Mutating a minibinder against a Mammaliicoccus GntR family regulator

The target is a GntR family transcriptional regulator from Mammaliicoccus, possibly a single domain of it.

Target sequence: MTQTVKKYSDQVAVQGKTAEIKVIDLQVVPADDILCKHLSVSKNAPIQKIERIRQANSNITQYEVSYIPWETAPAITQKEAEDSLYRTLKEKYNQPIMRTVEKIEITFADDSIAKLLNYEVNHPCFYIETTTYGQNEKEIEYSISYFRGDITDFVIERNYINKGDV

Starting minibinder: SLPEALTEAEVKYNGDTINIYIAERDPDGLAEAKRLVKDSELIAYLLDIDGYLVVIEFAKESYRPVGEKAAKILVENINK

A model of the two together, with the target as the first chain:
Amino acid sequence: MTQTVKKYSDQVAVQGKTAEIKVIDLQVVPADDILCKHLSVSKNAPIQKIERIRQANSNITQYEVSYIPWETAPAITQKEAEDSLYRTLKEKYNQPIMRTVEKIEITFADDSIAKLLNYEVNHPCFYIETTTYGQNEKEIEYSISYFRGDITDFVIERNYINKGDV
Amino acid sequence: SLPEALTEAEVKYNGDTINIYIAERDPDGLAEAKRLVKDSELIAYLLDIDGYLVVIEFAKESYRPVGEKAAKILVENINK
């Protein structure tokens, strides 16, 4: 590392885990019109709906709902989703993630999102919609995520290139 | 756009859009990222976030903190 950049990711410190993912719900739902559009599946196709939170030292930072077609990766377990959903897709199901397309807005937590994040109602969140592409541009996941907007632990190594200084 | 990007993102903010592109740090990715910054009609920065190349583009300098926060979140999600 060229700077004191620290990942906010789920890397675990040796002296104690500081971040973890917990599955709070896992079910199969029929694809509605929205899921059909984002995943290119037929109406009512079986879709795995995986709800997860990410937390570190009792600070919940993210709530995410992942939608994965059953046909793409049948019977993902809670443990697999808590360890790493993308690693499971790659290693167990041969569905490596090739790229994502993200749409992000600032929104404000309603009562349910505030409760899920242990956060204040009407406080800002990043609202993130993700379409995840595997091999041959196949849509393998659609997800919706809320990330607390007040998280201040990010350290970013900045290597700026001004226009014309390249 | 950044060809071969791992992630392409749009942040809707204050009636404007912040664009974010994330790529592997290799010579081709670096060259493309530098070209995107140089050719952009917006304010653009090339960043290193956790070893990934990140380009952010926005209309106003005051948007940079939001763009950088969004980019960090996206990098963390690459290996979720």

Every structure and every verdict on binding here comes from computed predictions, not measurements.

The first variant is Glu10Gln + Arg64Lys + Lys80Ala. In the starting design, our first incumbent, binder Glu10 pairs backbones with target Glu102 and Ile104, and Arg64 lies near the like-charged target Arg158. Binder Lys80 forms salt bridges with target Glu64 and Glu141, hydrogen-bonds to Ser143 and rests against Tyr86. The modelled interface deteriorates sharply. The pose shifts, and although positions 10 and 64 keep their contacts, Ala80 only grazes the target. Losing the lysine's charge pairing is the likeliest cause, though it is not tested alone.

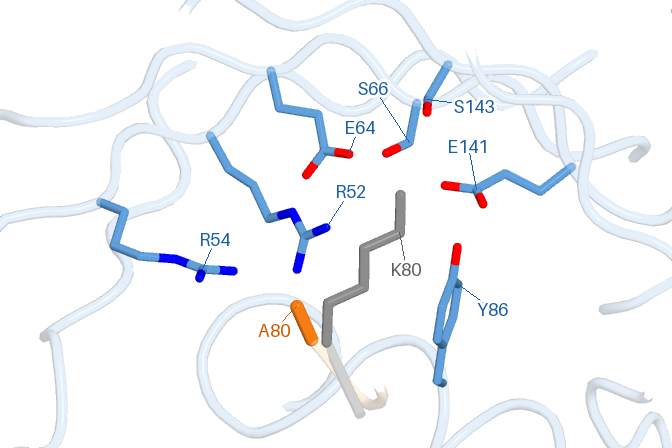
Lys80Ala near target Glu64, Tyr86, Glu141 and Ser143, with the old side chain gray, the new one orange and target residues blue. The close-ups each come from a single predicted structure, whose polar contacts are dashed; a bond that most other predictions lack is treated as absent in the text.

Next comes Ser40Asp + Ala70Arg + Ile78Tyr. Binder Ser40 makes a backbone hydrogen bond to target Lys163, Ala70 sits against target Phe126, and Ile78 brushes target Tyr86. This variant is far less likely to bind, by the model, and finds no reliable pose. A long, charged arginine may not fit where alanine meets the aromatic ring.

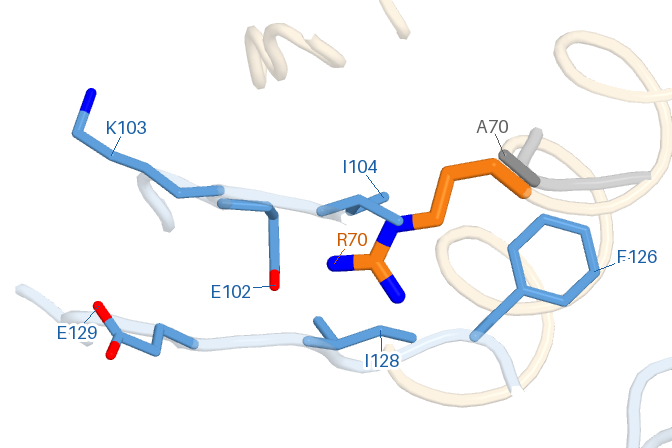
Ala70Arg overlaid on the incumbent's pose, near target Glu102, Ile104, Phe126 and Ile128.

In Leu6Ala + Ala70Phe + Glu76Asp, binder Leu6 starts out backbone-bonded to target Thr100, Ala70 touches target Phe126, and Glu76 skims target Phe147. The result is a much poorer predicted binder, again without a dependable pose. Both bulky replacements of Ala70 suggest limited room there, but each comes with other mutations.

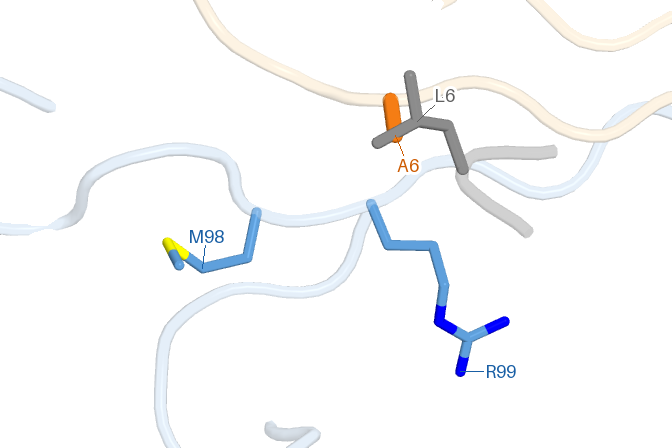
Leu6Ala beside target Met98 and Arg99.

Glu68Gln alters a binder helix residue that forms a salt bridge with target Arg158. Predicted binding is about the same. Gln68 has no lasting target contact, so the bridge appears dispensable, as solvent-exposed ion pairs often are.

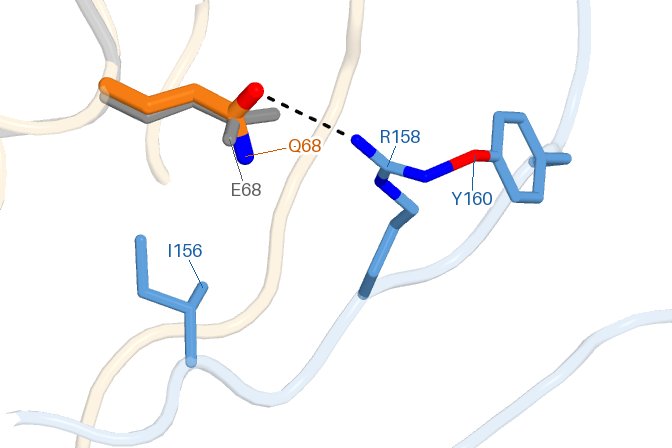
Glu68Gln near target Ile156, Arg158 and Tyr160.

Asp48Glu lengthens a binder strand residue that just reaches target Glu157 and Asn159. The modelled interface holds level. Glu48 gains a salt bridge with target Lys7, perhaps offset by the cost of ordering flexible side chains. The starting design remains the incumbent.

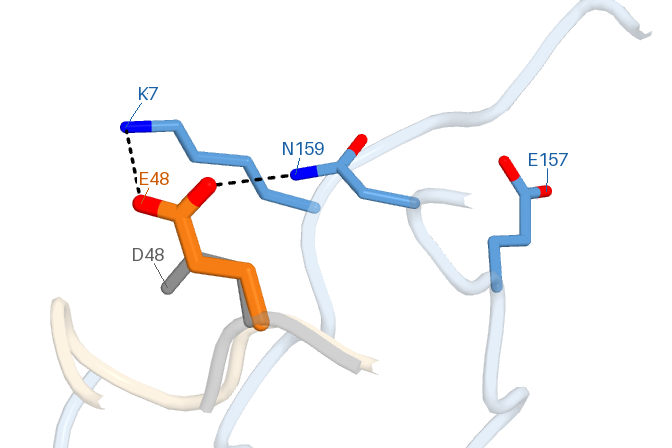
Asp48Glu with target Lys7, Glu157 and Asn159.

The next variant is Glu8Gln + Glu68Asp + Ile78Met. Binder Glu8 pairs backbones with target Thr100 and Glu102, Glu68 bridges to target Arg158, and Ile78 lightly touches target Tyr86. It is expected to be a weaker binder. Gln8 keeps the pairing, Met78 stays marginal and Asp68 loses the bridge. Since Glu68Gln loses that bridge harmlessly, the contacts do not explain the decline.

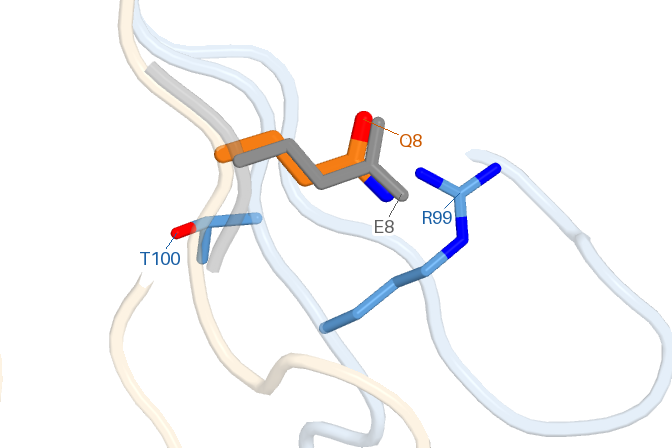
Glu8Gln beside target Arg99 and Thr100.

Lys34Gly removes a side chain in the binder's first helix that leans on target Ile161 and Val166. The modelled interface deteriorates. Gly34 makes no persistent contact, and glycine's flexibility may also destabilize the helix.

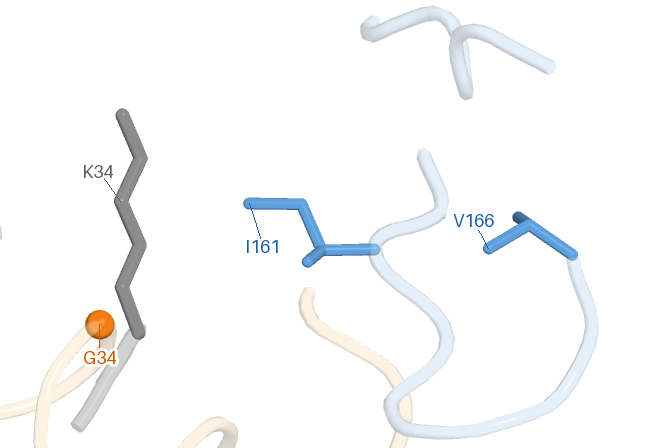
Lys34Gly near target Ile161 and Val166.

Glu8Trp changes the binder strand residue whose backbone bonds to target Thr100 and Glu102. The variant is a far poorer predicted binder, with no trustworthy pose. The large ring may obstruct the close approach that strand pairing needs.

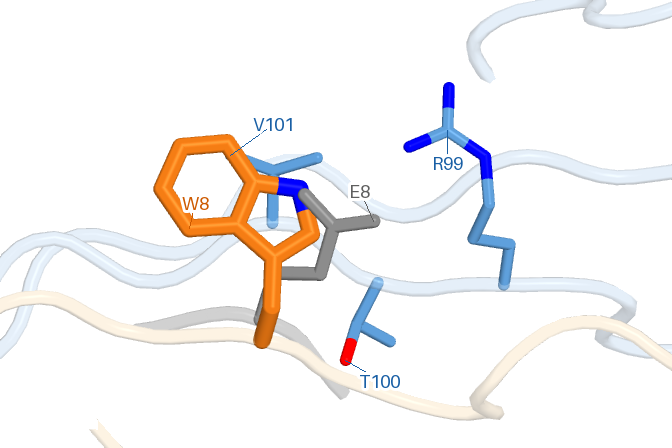
Glu8Trp alongside target Arg99, Thr100 and Val101.

Val66Pro falls in the binder's second helix, where valine lies against target Phe126. By the model, binding becomes much less likely. Pro66 only skims target Ile106 and Phe126. It probably gives up hydrophobic packing and, lacking a backbone NH, may distort the helix.

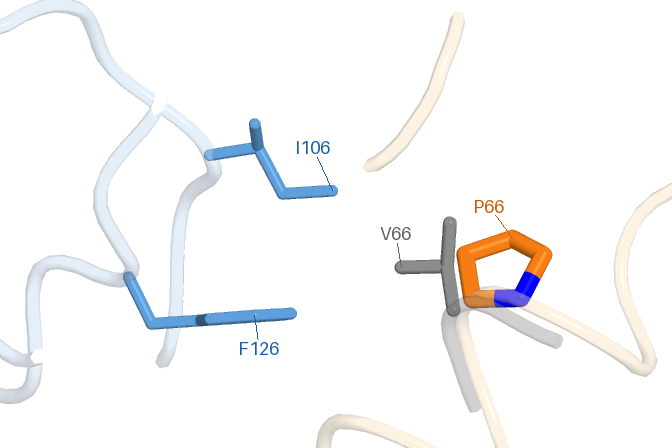
Val66Pro with target Ile106 and Phe126.

Asn77Arg, further along that helix, replaces a residue in faint contact with target Arg54, Gln62 and Tyr86. This variant is expected to be a stronger binder and becomes the incumbent. Arg77 forms a salt bridge with target Glu64, hydrogen-bonds to Thr130 and Ser145, and lies against Ile128 and Phe147. Arginine seems suited to this spot because its long stem crosses nonpolar residues while its charged tip reaches acid and hydroxyl groups.

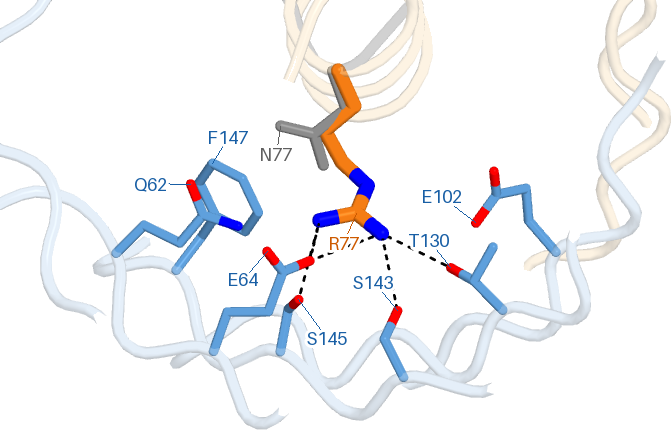
Asn77Arg among target Glu64, Thr130, Ser145 and Phe147.

On that background comes Thr7Val + Ala59Val. Binder Thr7 hydrogen-bonds to target Thr100 and touches Glu102, while binder Ala59 has no regular target contact. Predicted binding hardly changes, and neither mutation is kept. The pose shifts, Val59 stays clear of the target, and Val7 retains only the Glu102 packing, so the hydrogen bond looks expendable.

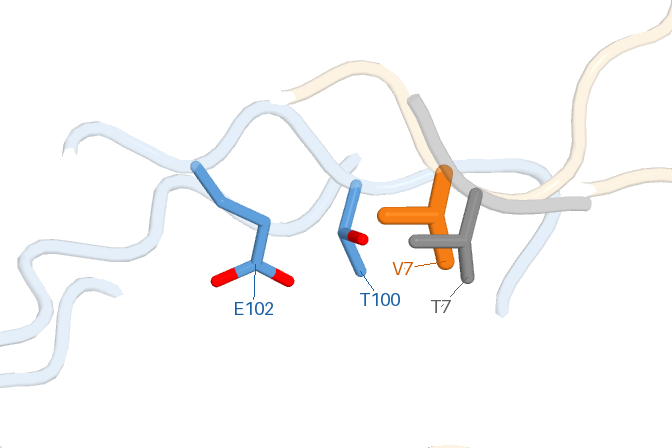
Thr7Val next to target Thr100 and Glu102.

Glu41Asp + Ile78Leu changes a binder loop residue with no stable target contact and a helix residue that grazes target Tyr86. The modelled interface improves, and both mutations join the incumbent. The pose shifts, but neither residue gains a contact, leaving the reason unclear. Leucine's greater preference for helices could contribute.

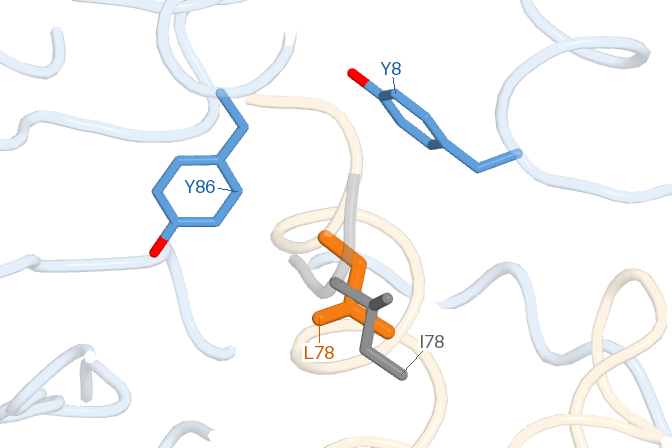
Ile78Leu near target Tyr8 and Tyr86.

Lys34Glu revisits a binder lysine that, in this incumbent, no longer holds any target contact. The variant is about as likely to bind, by the model, and is not adopted. Glu34 brushes target Lys7 in a shifted pose, while binder Thr7 and Lys69 lose some packing. Together with Lys34Gly, this suggests that a helix-friendly residue matters more here than a particular charge.

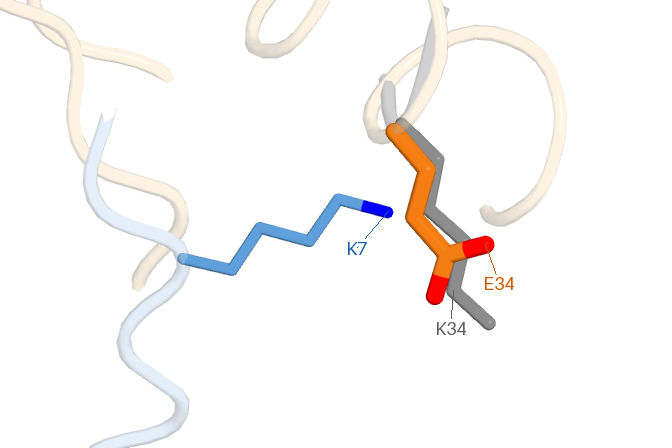
Lys34Glu near target Lys7, with the old binder overlaid on the variant's pose.

In Glu8Gln + Val11Asn, the original binder residues are Glu8, backbone-paired with target Thr100 and Glu102, and Val11, resting on target Ile104. A much weaker binder is expected. Those contacts survive, but the pose shifts, and binder Lys69 and Ala70 part from target Phe154 and Phe126, respectively. A polar amide probably suits the hydrophobic Ile104 poorly, although Gln8, now seen in two declines, may share responsibility.

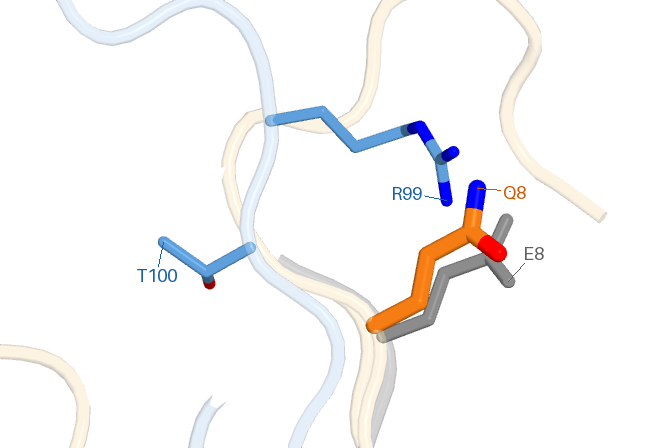
Glu8Gln, here paired with Val11Asn, beside target Arg99 and Thr100.

Then comes Thr7Val + Val11Met + Asp39Glu. Binder Thr7 contacts target Thr100 and Glu102, Val11 meets target Ile104, and Asp39 has no consistent partner. This is a better predicted binder, and the incumbent takes all three mutations. Met11 reaches beyond Ile104 to target Ile106 and Phe126, while Val7 loses the Thr100 hydrogen bond and Glu39 stays unengaged. Binder Leu46 also loses a backbone bond to target Ile161. Methionine's wider hydrophobic coverage is the most plausible benefit, though no variant isolates it.

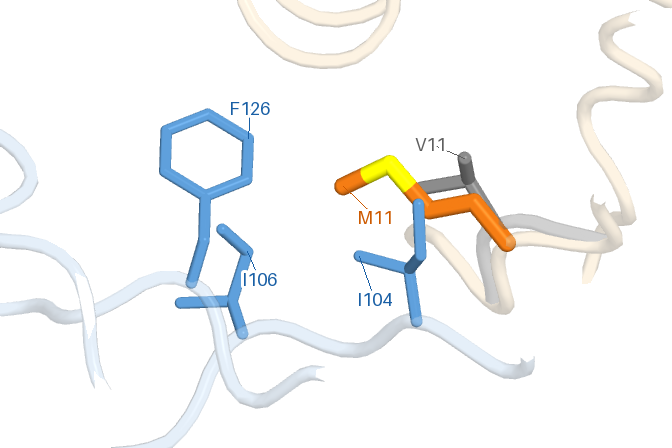
Val11Met with target Ile104, Ile106 and Phe126.

Leu74Phe enlarges a binder helix residue nestled against target Glu102 and Ile104. The modelled interface deteriorates severely. Phe74 adds a contact with target Ile128, but binder Ala70 comes away from target Phe126. The rigid ring may prop the helix off the surface, so an extra contact need not mean a better fit.

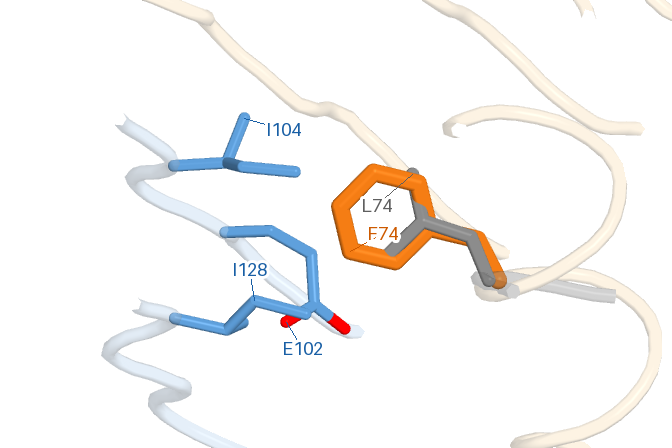
Leu74Phe against target Glu102, Ile104 and Ile128.

Arg64Glu reverses the charge of a binder residue that now has no steady partner. Expected binding is essentially unchanged, and the incumbent stays. The new glutamate hydrogen-bonds to target Tyr160, while binder Arg77 trades a hydrogen bond with target Ser143 for a salt bridge with Glu102. Charge at position 64 seems to matter little.

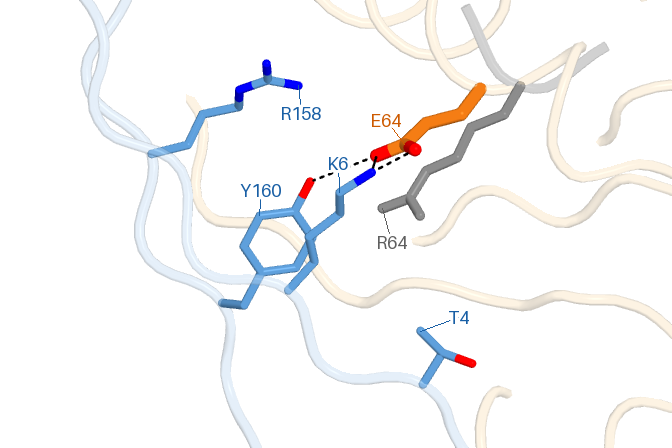
Arg64Glu near target Lys6, Arg158 and Tyr160.

Ala9Asn + Lys12Arg alters the binder's first strand, where Ala9 touches target Glu102 and Lys12 pairs backbones with target Ile104. The variant is far less likely to bind, by the model. It docks differently, with Arg12 bridging to target Asp25 and backbone-bonded to Val28, and Asn9 grazing target Trp70 and Ala75. Asparagine, a poor strand former, may unsettle the original pairing, but the two effects cannot be separated.

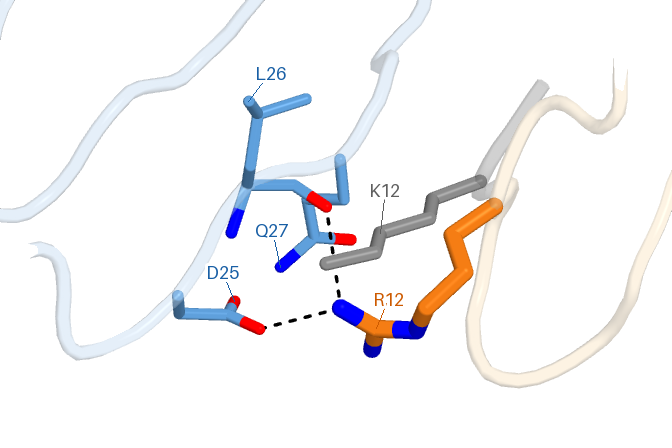
Lys12Arg near target Asp25, Leu26 and Gln27, with the old binder overlaid on the variant's pose.

The best design overall carries Thr7Val + Val11Met + Asp39Glu + Glu41Asp + Asn77Arg + Ile78Leu. It is a far better predicted binder than the start, with a confidently modelled interface.

Final sequence: SLPEALVEAEMKYNGDTINIYIAERDPDGLAEAKRLVKESDLIAYLLDIDGYLVVIEFAKESYRPVGEKAAKILVERLNK

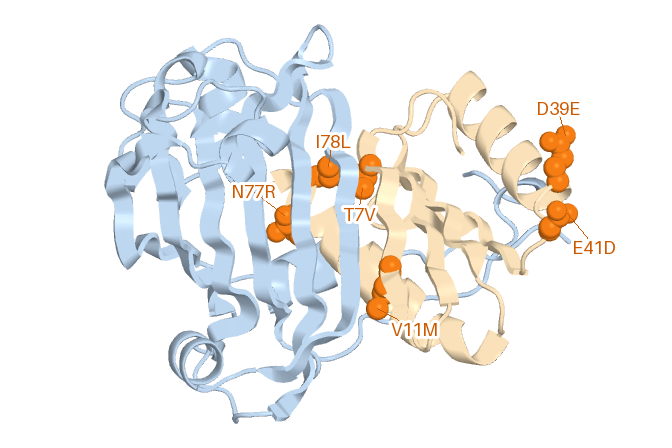
The final complex, with the target pale blue, the binder pale orange and side chains that differ from the start as orange spheres.

For this target, the predictions favor a binder strand, residues 6 to 12, that pairs backbones with target Thr100, Glu102 and Ile104. Beside it, they favor close hydrophobic packing around target Ile104, Ile106 and Phe126, supplied by methionine at binder position 11 and by Val66, Ala70, Ile73 and Leu74 on the helix. They also favor long, positive side chains at binder positions 77 and 80, reaching the pocket of target Glu64, Glu141, Thr130, Ser143 and Ser145. Charge changes at binder positions 34, 64 and 68 make little predicted difference.

The model disfavors tryptophan at binder position 8, phenylalanine at 74, proline at 66 and glycine at 34. On less direct evidence from combined mutations, it also argues against bulk at 70, glutamine at 8, asparagine at 9 or 11, and removing Lys80.